# Editing a helical minibinder against a toluene-4-monooxygenase system B family protein

A phenylalanine set in a loop, directly after two acidic residues, was the most distinctive feature of the site on this bacterial toluene-4-monooxygenase system B family protein. Nearby strands presented leucine, isoleucine and proline side chains, and another loop carried an arginine and a methionine.

Target sequence: MIDLAGAILVPSRRVRRRRGALAPSPSSFIEEPTMALFPVISNFQEDFVLLLLPVDTENTMDEVAAAAAHHSVGTRVAPRPDKVVRVRRQGASDFFPRDQRLAETGVRPMETLEFIFCDA

Starting binder, 72 residues: DPEIEEIVEKYFRLVPKKAKKFGKSKEALLEPIEDFLEELEVMMEISGDEVREMLQEAYDRVKKAKKREFNQ

Co-folded model of the target and the binder:
């Protein structure tokens, strides 16, 4: 996996370019839609840290949850394979629908999201 | 930016509270804070101007708060 300046080794969206390159493809083509990089803060249940999580505005909330779990579960958070990780705003009682796209949620960049193990 | 200030305050209030729950010392937070700063740097390099400004402000405020809280 690409070793970036010590920070991101495996982004949730499988980025293929080298560190520091922000330009799109060197060709003049408009390639397939590039992801819209979107920073959120992961407050994952039972994790003792908050993580900066890069996601794509086209991700479903399930995909956002999977990205968060990838960075917390197995290291600081014990796996719970009988549970589903769901997403809500920090302090909210209601969870986003699992198939809702991040772009549709009204979540702002750098917003803190809660990631909670829920019954399936 | 009031939103960025809130993010920084939550980090320096919420993270120590969570860490205490797991029996971690304040010093155990230094590496996570440095990792958070590195993630901000990486994301700034690949973000558009508006998001980059938000990330830069967050970076500056977290760095100042780290120096204040840890004398580093």
């Amino acid at each position: 996996m690409i070793d970036l300046a010590g920070a991101i080794l495996v982004p949730s969206r499988r980025v293929r370019r080298r560190r520091g390159a922000l330009a799109p493809s060197p060709s003049s083509f408009i390639e397939e839609p590039t992801m819209a990089l979107f920073p959120v803060i992961s407050n994952f249940q039972e994790d003792f840290v908050l993580l900066l999580l890069p996601v794509d505005t086209e991700n479903t909330m399930d995909e956002v949850a999977a990205a968060a779990a990838h960075h917390s579960v197995g290291t600081r958070v014990a796996p719970r394979p009988d549970k589903v990780v769901r997403v809500r705003r920090q302090g909210a009682s209601d969870f986003f629908p699992r198939d809702q796209r991040l772009a549709e949620t009204g979540v702002r960049p750098m917003e803190t999201l809660e990631f909670i193990f829920c019954d399936a | 930016d009031p939103e960025i200030e809130e993010i920084v305050e939550k980090y320096f209030r919420l993270v120590p509270k969570k860490a205490k729950k797991f029996g971690k010392s304040k010093e155990a937070l230094l590496e996570p804070i440095e990792d958070f700063l590195e993630e901000l740097e990486v994301m700034m390099e690949i973000s558009g101007d508006e998001v980059r400004e938000m990330l830069q402000e967050a970076y500056d405020r977290v760095k100042k708060a780290k120096k204040r809280e840890f004398n580093q």

Every structure and every effect on binding came from a computational prediction, and none was measured.

In the starting model, binder helix 1 ran from target Arg108 to the Phe48 loop, helix 2 crossed target Leu52, and helix 3 met target Pro39 and Met110. Each round applied two edits to the parent sequence, meaning the best design up to that point.

## 1. E39W and L40W

E39W with L40W merited a look because the pair impaired predicted binding. In helix 2, binder Glu39 had touched target Ile8 and Leu52, whereas Trp39 reached target Pro54 and His71. Binder Trp40 stayed on target Leu52, but the binder moved and its Glu3 no longer lay against target Arg108. Two adjacent indoles may have been too bulky for the original fit, and neither was kept.

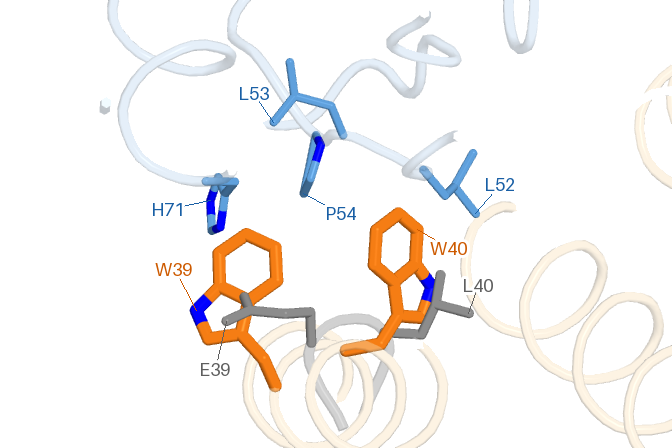
E39W and L40W near target Leu52, Pro54 and His71, with the old binder overlaid on the new pose (old side chains gray, new ones orange, target residues blue). Dashes in these pictures mark polar contacts in a single prediction; the text counts only contacts that most of the models share.

## 2. I7L and K18L

When I7L and K18L entered the parent sequence, modelled binding was weakened. In helix 1, binder Lys18 had hydrogen-bonded to target Asn43 and the backbone of Phe44 and Asp47, while leucine retained only the contact with target Phe48. The binder repositioned, and its residue 7 traded target Met110 for Ile41. Losing the amine that tied helix 1 to the loop was a plausible cost. Both edits were dropped.

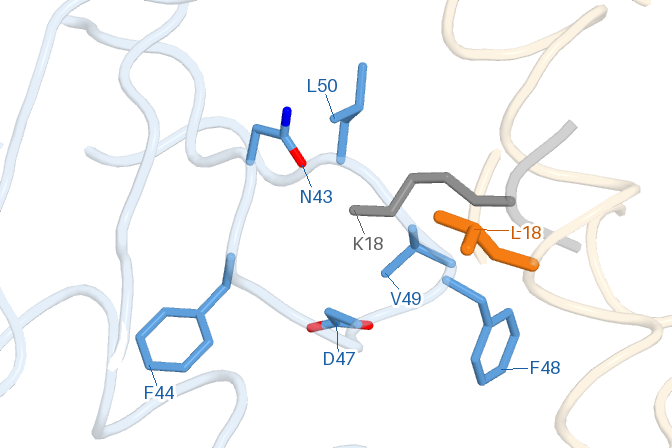
K18L beside target Asn43, Phe44, Asp47 and Phe48.

## 3. F22R and L40Y

F22R and L40Y gave what was predicted to be a far poorer binder than the parent sequence. Binder Phe22 in helix 1 had rested on target Glu46 and Phe48, and binder Leu40 on target Leu52. The variant could not be placed reliably, so its contacts offered no explanation, and it was discarded.

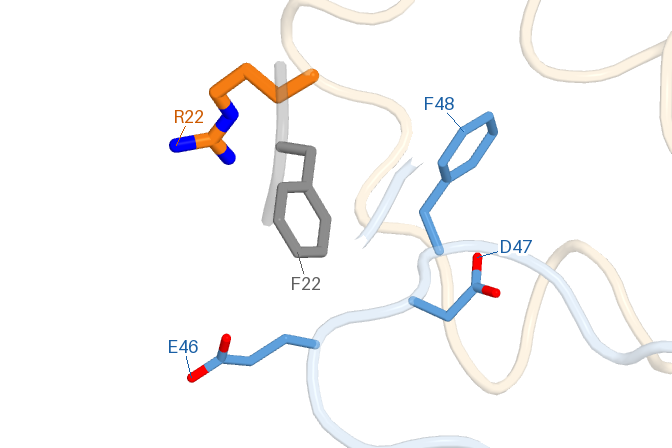
F22R near target Glu46, Asp47 and Phe48, with the variant overlaid on the earlier pose.

## 4. K24G and F36L

In this binder, K24G with F36L sharply reduced computed binding. Lys24, in a binder loop, had leaned on target Phe48, a contact that glycine did not maintain. Binder Phe36 in helix 2 had spanned target Ile41, Leu51 and Leu52, but leucine reached only Leu52 in an altered pose. Reduced cover over both hydrophobic patches probably contributed, and the parent sequence stood.

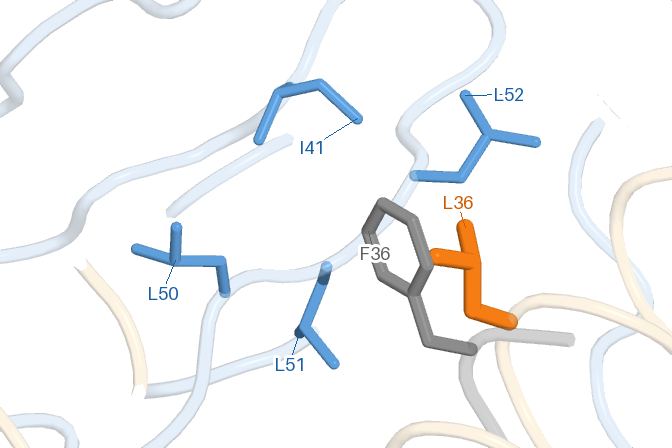
F36L against target Ile41, Leu50, Leu51 and Leu52.

## 5. K10V and F36R

With K10V and F36R, predicted binding weakened greatly. No dependable complex emerged, and the pair was rejected. Binder Lys10 in helix 1 had lacked a consistent partner, whereas binder Phe36 had covered nonpolar strand residues. Burying a charged arginine there would be costly, which made F36R the likelier cause, although it was not tested alone.

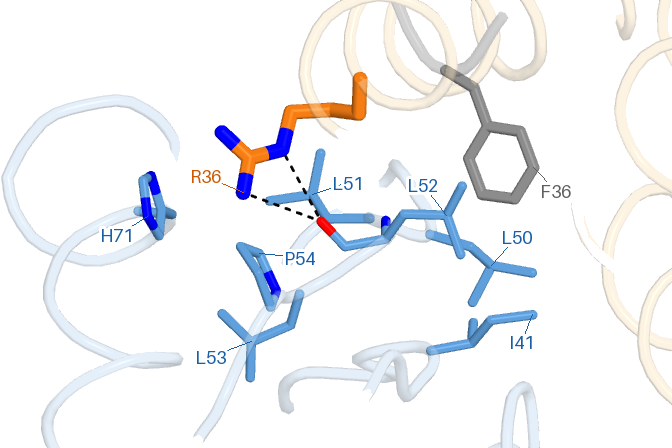
F36R with target Ile41, Leu50, Leu51, Leu52 and nearby residues.

## 6. K18A and V42Y

K18A with V42Y was of interest because it impaired modelled binding. Binder Ala18 lost the lysine's hydrogen bonds and its contact with target Phe48, and the binder settled differently. Position 42 in helix 2 had no stable target partner as valine or tyrosine. As in round 2, the result suggested that the polar tip of binder Lys18 mattered. Neither edit was retained.

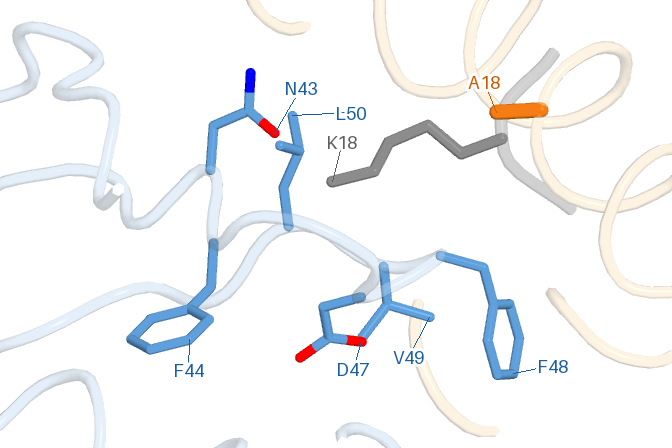
K18A beside target Asn43, Phe44, Asp47 and Phe48.

## 7. E39Q and E45G

When E39Q and E45G were introduced, expected binding was severely weakened. The variant had no trustworthy placement and was set aside. Binder Glu39 had touched target Ile8 and Leu52, while binder Glu45 had made no lasting contact. Glycine may have destabilized helix 2, but this round could not separate the two edits.

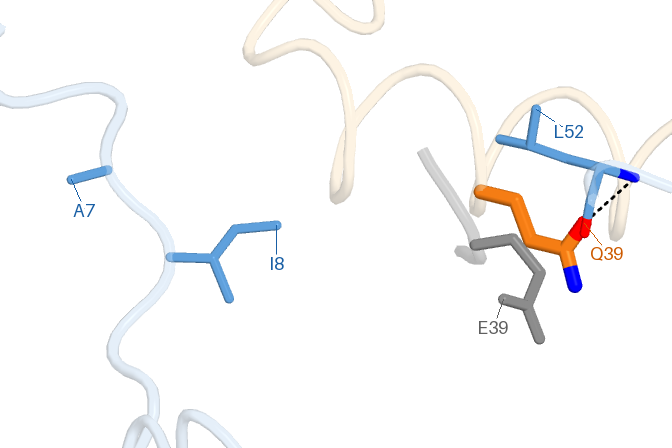
E39Q near target Ala7, Ile8 and Leu52.

## 8. R52I and L55W

R52I and L55W in helix 3 yielded a much poorer predicted binder than the parent sequence. Binder Leu55 had fitted against target Pro39 and Met110, and binder Arg52 had no regular partner. Tryptophan might have overfilled the leucine's space, though the new complex was too uncertain to show this. The edits were not carried forward.

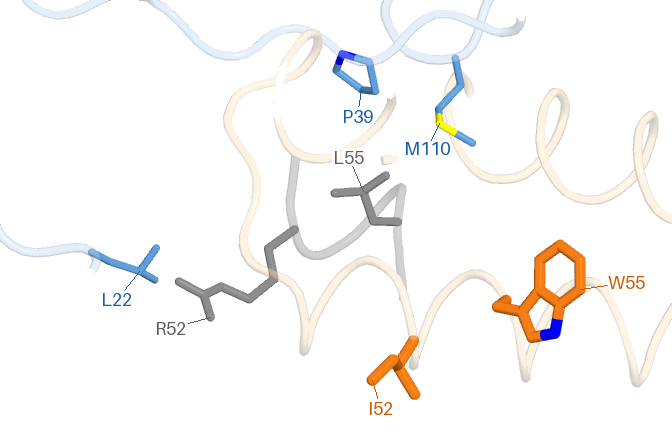
L55W and R52I near target Leu22, Pro39 and Met110, with the variant overlaid on the earlier pose.

## 9. V15K and E38S

In this binder, V15K with E38S greatly reduced predicted binding. Binder Val15 in helix 1 had touched target Leu50. Lysine added contacts with target Phe48 and Val49 and hydrogen bonds to target Asn43 and the Asp47 backbone, but binder Lys18 lost those same bonds. The binder also moved, separating its Ile7 from target Met110, while its position 38 remained unengaged. The two lysines appeared to compete for one site, and the variant was dropped.

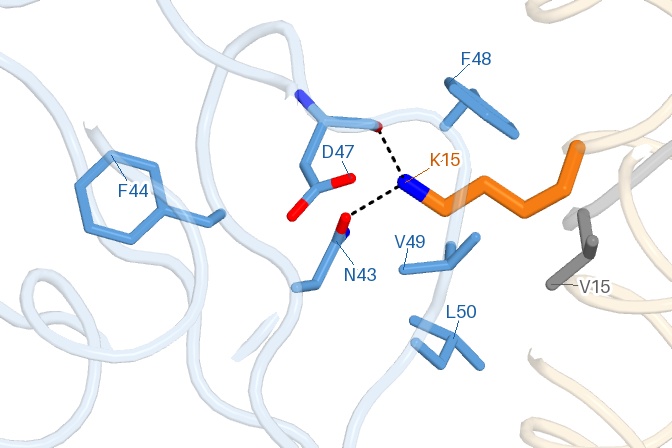
V15K among target Asn43, Asp47, Phe48, Val49 and Leu50.

## 10. F22Y and F36Y

With F22Y and F36Y, computed binding weakened. Binder Tyr22 gained a hydrogen bond to the backbone of target Glu46, and binder Tyr36 kept the phenylalanine's partners, although binder Glu3 lost its packing against target Arg108. These contacts did not clearly explain the decline. A hydroxyl at position 36 may have suited the nonpolar patch poorly. The parent sequence was unchanged.

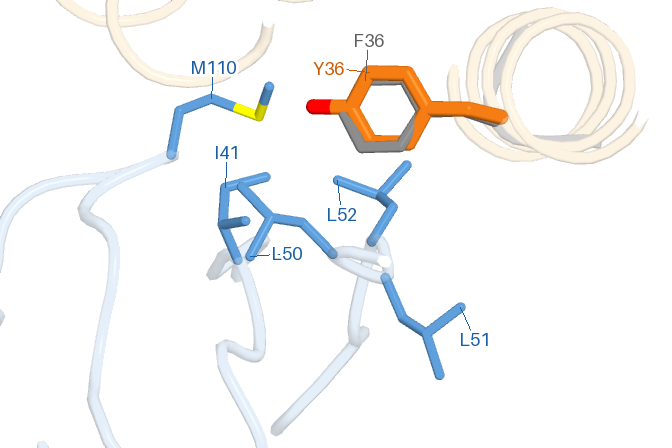
F36Y with target Ile41, Leu50, Leu51, Leu52 and Met110.

## 11. L29R and R52P

L29R with R52P deserved attention because it impaired predicted binding. Binder Leu29 in helix 2 had contacted target Phe48, and arginine did not take over that role. Binder position 52 remained without a partner, yet binder Val51 and Leu55 both left target Pro39 as the complex rearranged. Proline, which lacks a backbone hydrogen-bond donor, may have distorted helix 3. Both edits were rejected.

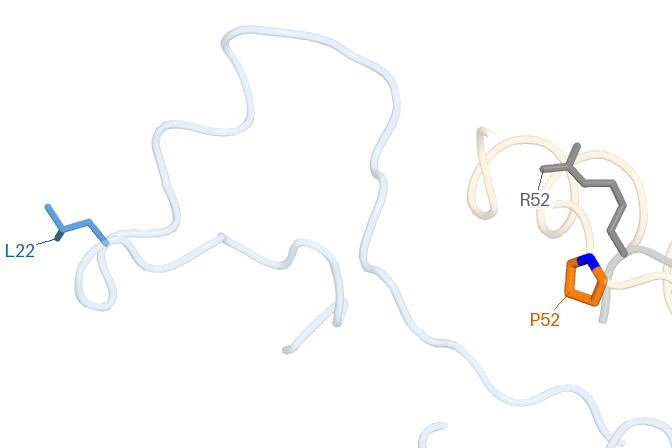
R52P near target Leu22.

## 12. F22Q and A28E

When F22Q and A28E were introduced into the parent sequence, modelled binding was improved. Binder Gln22 stayed against target Phe48 and formed a hydrogen bond to the backbone of target Glu46, where phenylalanine had offered only packing. An amide plausibly suited this polar edge of the loop. Position 28 in helix 2 had no persistent contact before or after, but an indirect contribution could not be excluded. Both edits joined the parent sequence.

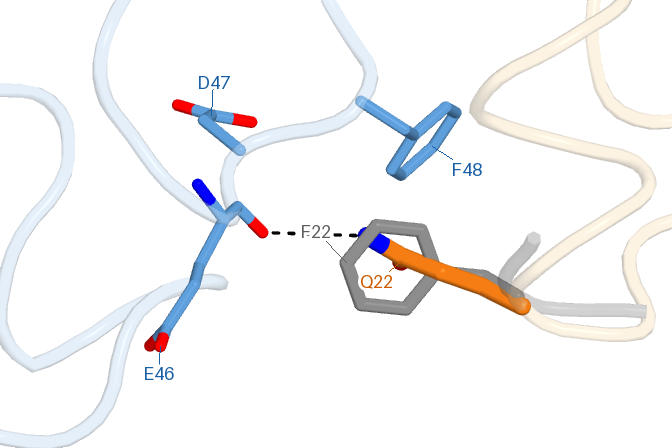
F22Q beside target Glu46, Asp47 and Phe48.

## 13. E3F and E39Q

E3F and E39Q gave a binder predicted to be on par with the parent sequence. Binder Glu3 in helix 1 had formed a salt bridge with target Arg108 while lying near the like-charged target Glu111. Phenylalanine touched both, so lost attraction and relieved repulsion may have cancelled. Binder Gln39 rested on target Leu52, as glutamate had. Neither edit was adopted in this round.

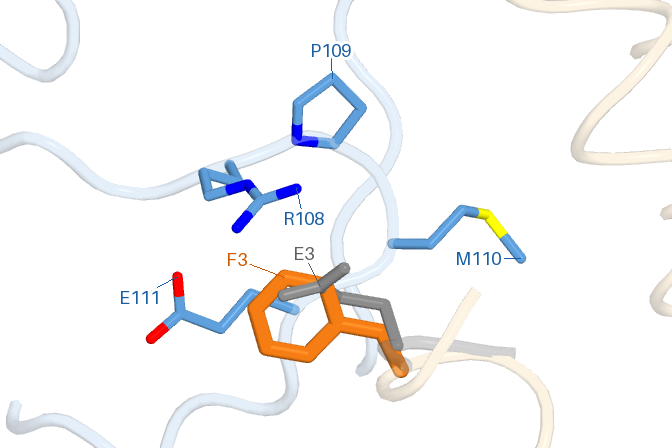
E3F with target Arg108, Pro109, Met110 and Glu111.

## 14. E38L and L55K

In this binder, E38L with L55K reduced expected binding. Binder Lys55 gave up the leucine's contacts with target Pro39 and Met110, and binder position 38 again found no partner. In the changed pose, the salt bridge from binder Glu3 and the hydrogen bond from binder Gln22 also disappeared. A charge was probably unwelcome on the nonpolar surface under helix 3, and the pair was discarded.

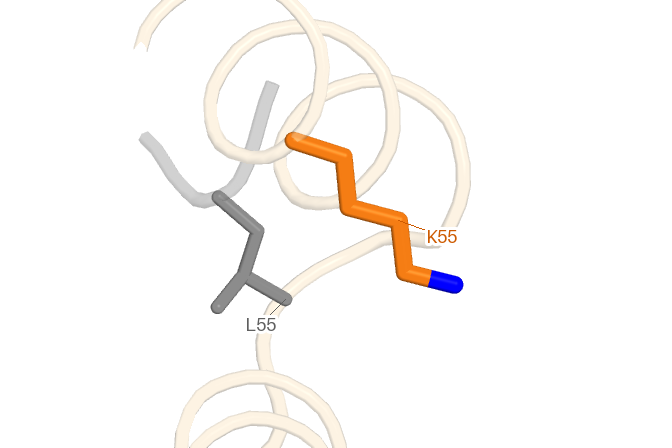
L55K with the old binder overlaid on the new pose and no target residue near enough to draw.

## 15. K10R and E45G

With K10R and E45G, predicted binding weakened markedly. In the parent sequence, binder Lys10 now lay against target Leu50, Gln90 and Thr112. Arginine hydrogen-bonded to Thr112 but left the other two, and the displaced binder lost some packing at target Arg108, Leu52 and Pro39. Binder Gly45 made no regular contact but, as in round 7, could have loosened helix 2. Neither edit was kept.

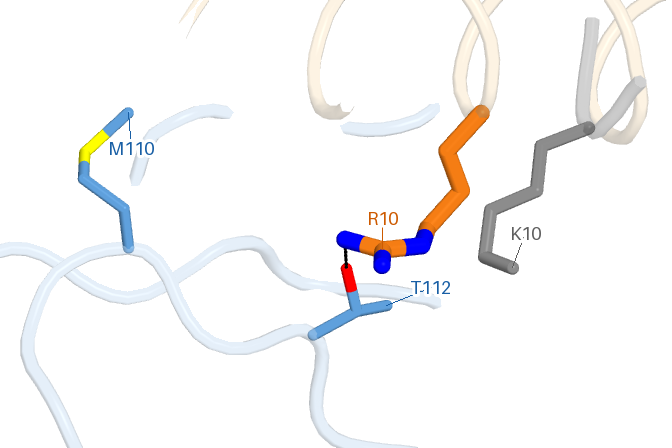
K10R near target Met110 and Thr112, with the old binder overlaid on the new pose.

## 16. I7V and L40E

I7V with L40E was worth examining because it severely impaired computed binding. Binder Ile7 had touched target Ile41 and Met110, and binder Leu40 had touched target Leu52. Shortening one hydrophobic side chain and charging another may have undermined the interface, but no reliable arrangement was available to confirm it. The parent sequence was retained.

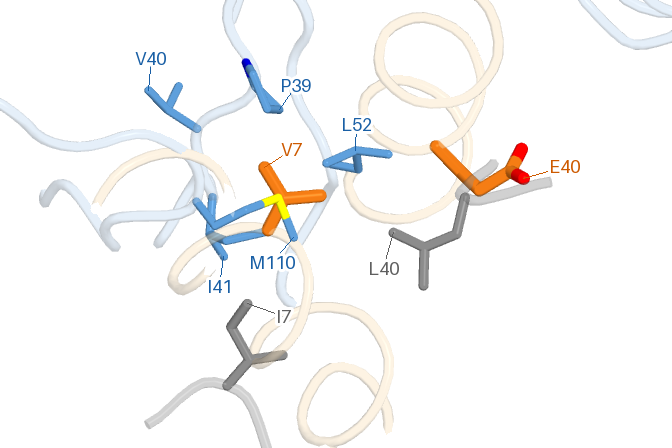
I7V and L40E near target Pro39, Ile41, Leu52 and Met110, with the variant overlaid on the earlier pose.

## 17. P32K and V51L

When P32K and V51L were introduced, predicted binding was greatly improved. Binder Lys32 kept the proline's contacts with target Phe48 and Val49, despite lying near the positive target Arg76, and binder Leu51 remained on target Pro39. Binder Glu39 gained a hydrogen bond to the target Leu52 backbone, binder Glu6 reached target Gln90, and binder Val15 switched from target Leu50 to Phe48. Meanwhile, binder Lys18 lost its bond to target Asn43, and binder Leu40 left target Leu52.

Removing proline may have regularized helix 2, and the longer leucine may have fitted better, but neither effect was isolated. Both edits were carried forward.

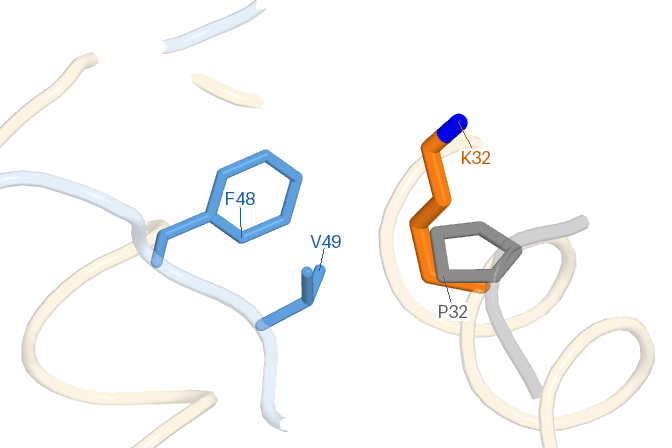
P32K beside target Phe48 and Val49.

## 18. E6T and E45M

E6T and E45M produced a binder expected to be far poorer than the parent sequence. Binder Glu6 in helix 1 had lain against target Gln90 and Thr112, and binder Glu45 had no consistent partner. Threonine is shorter and less favorable in a helix, but the variant could not be positioned with any certainty, leaving the cause unresolved. It was dropped.

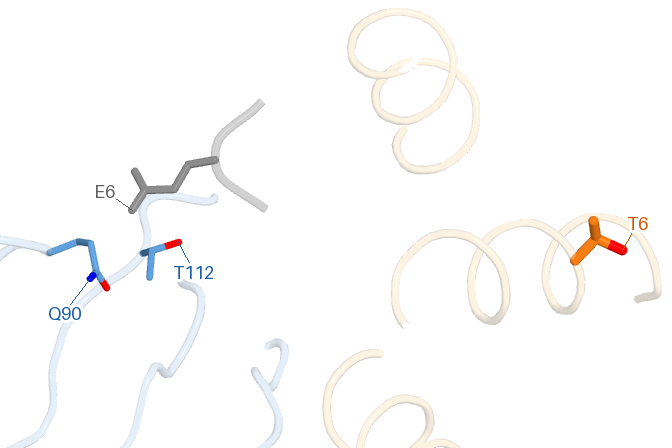
E6T near target Gln90 and Thr112, with the variant overlaid on the earlier pose.

## 19. K10L and E39Q

In this binder, K10L with E39Q boosted modelled binding. Binder Leu10 kept the lysine's contacts with target Leu50 and Gln90 and added Thr112, while binder Val15 regained target Leu50. Binder Gln39 preserved the hydrogen bond to the target Leu52 backbone. Leucine plausibly supplied packing without the cost of burying a charge, although the glutamine may also have helped. Both edits were kept.

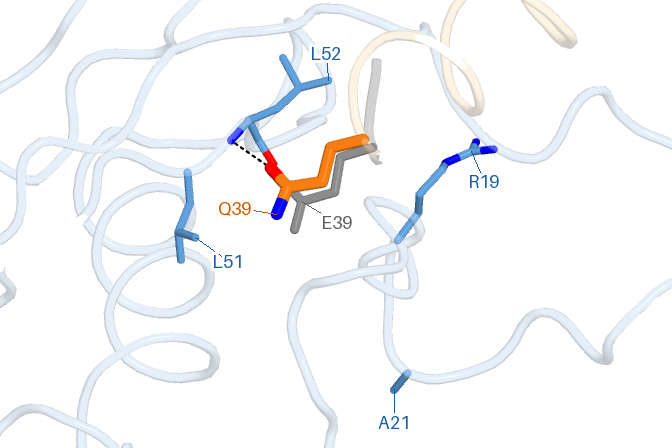
E39Q with target Arg19, Ala21, Leu51 and Leu52.

## The final design and the target's preferences

The best design came from round 19 and carried K10L, F22Q, A28E, P32K, E39Q and V51L. Its interface was modelled with confidence, and its predicted binding was far better than that of the starting binder.

Final sequence: DPEIEEIVELYFRLVPKKAKKQGKSKEELLEKIEDFLEQLEVMMEISGDELREMLQEAYDRVKKAKKREFNQ

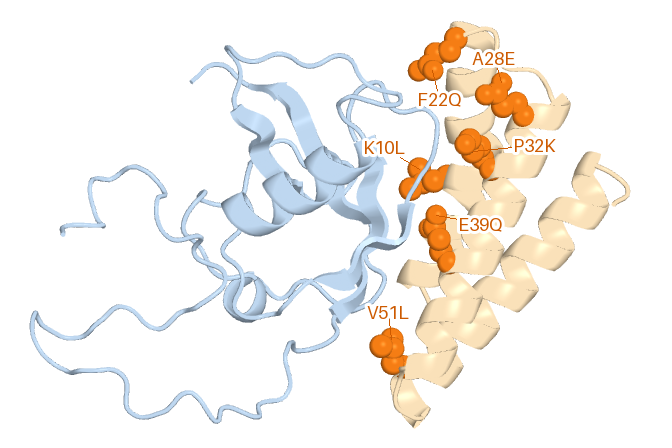
The final complex, with the target in pale blue, the binder in pale orange and the side chains that differ from the start as orange spheres.

The predictions favored a hydrophobic center, with binder Phe36 over target Ile41, Leu51 and Leu52, and binder Leu10, Tyr11 and Val15 around target Leu50. Nonpolar binder Ile7, Met43, Leu51 and Leu55 covered the surface around target Pro39 and Met110. Beside this center, they favored side chains able to hydrogen-bond to the target backbone: binder Lys18 to target Asp47, binder Gln22 to target Glu46, and binder Gln39 to target Leu52. Binder Lys24 and Lys32 helped surround target Phe48. The salt bridge from binder Glu3 appeared replaceable, while binder Tyr11 and Met43 were never varied.

The predictions disfavored variants that put a charge at binder position 15, 29, 36, 40 or 55, placed larger aromatics at 39, 40 or 55, or introduced glycine or proline into a helix. Every variant lacking binder Lys18, Phe36 or Glu45 also fared worse, though no contact accounted for Glu45. Because all edits came in pairs, these preferences for individual positions remained inferences.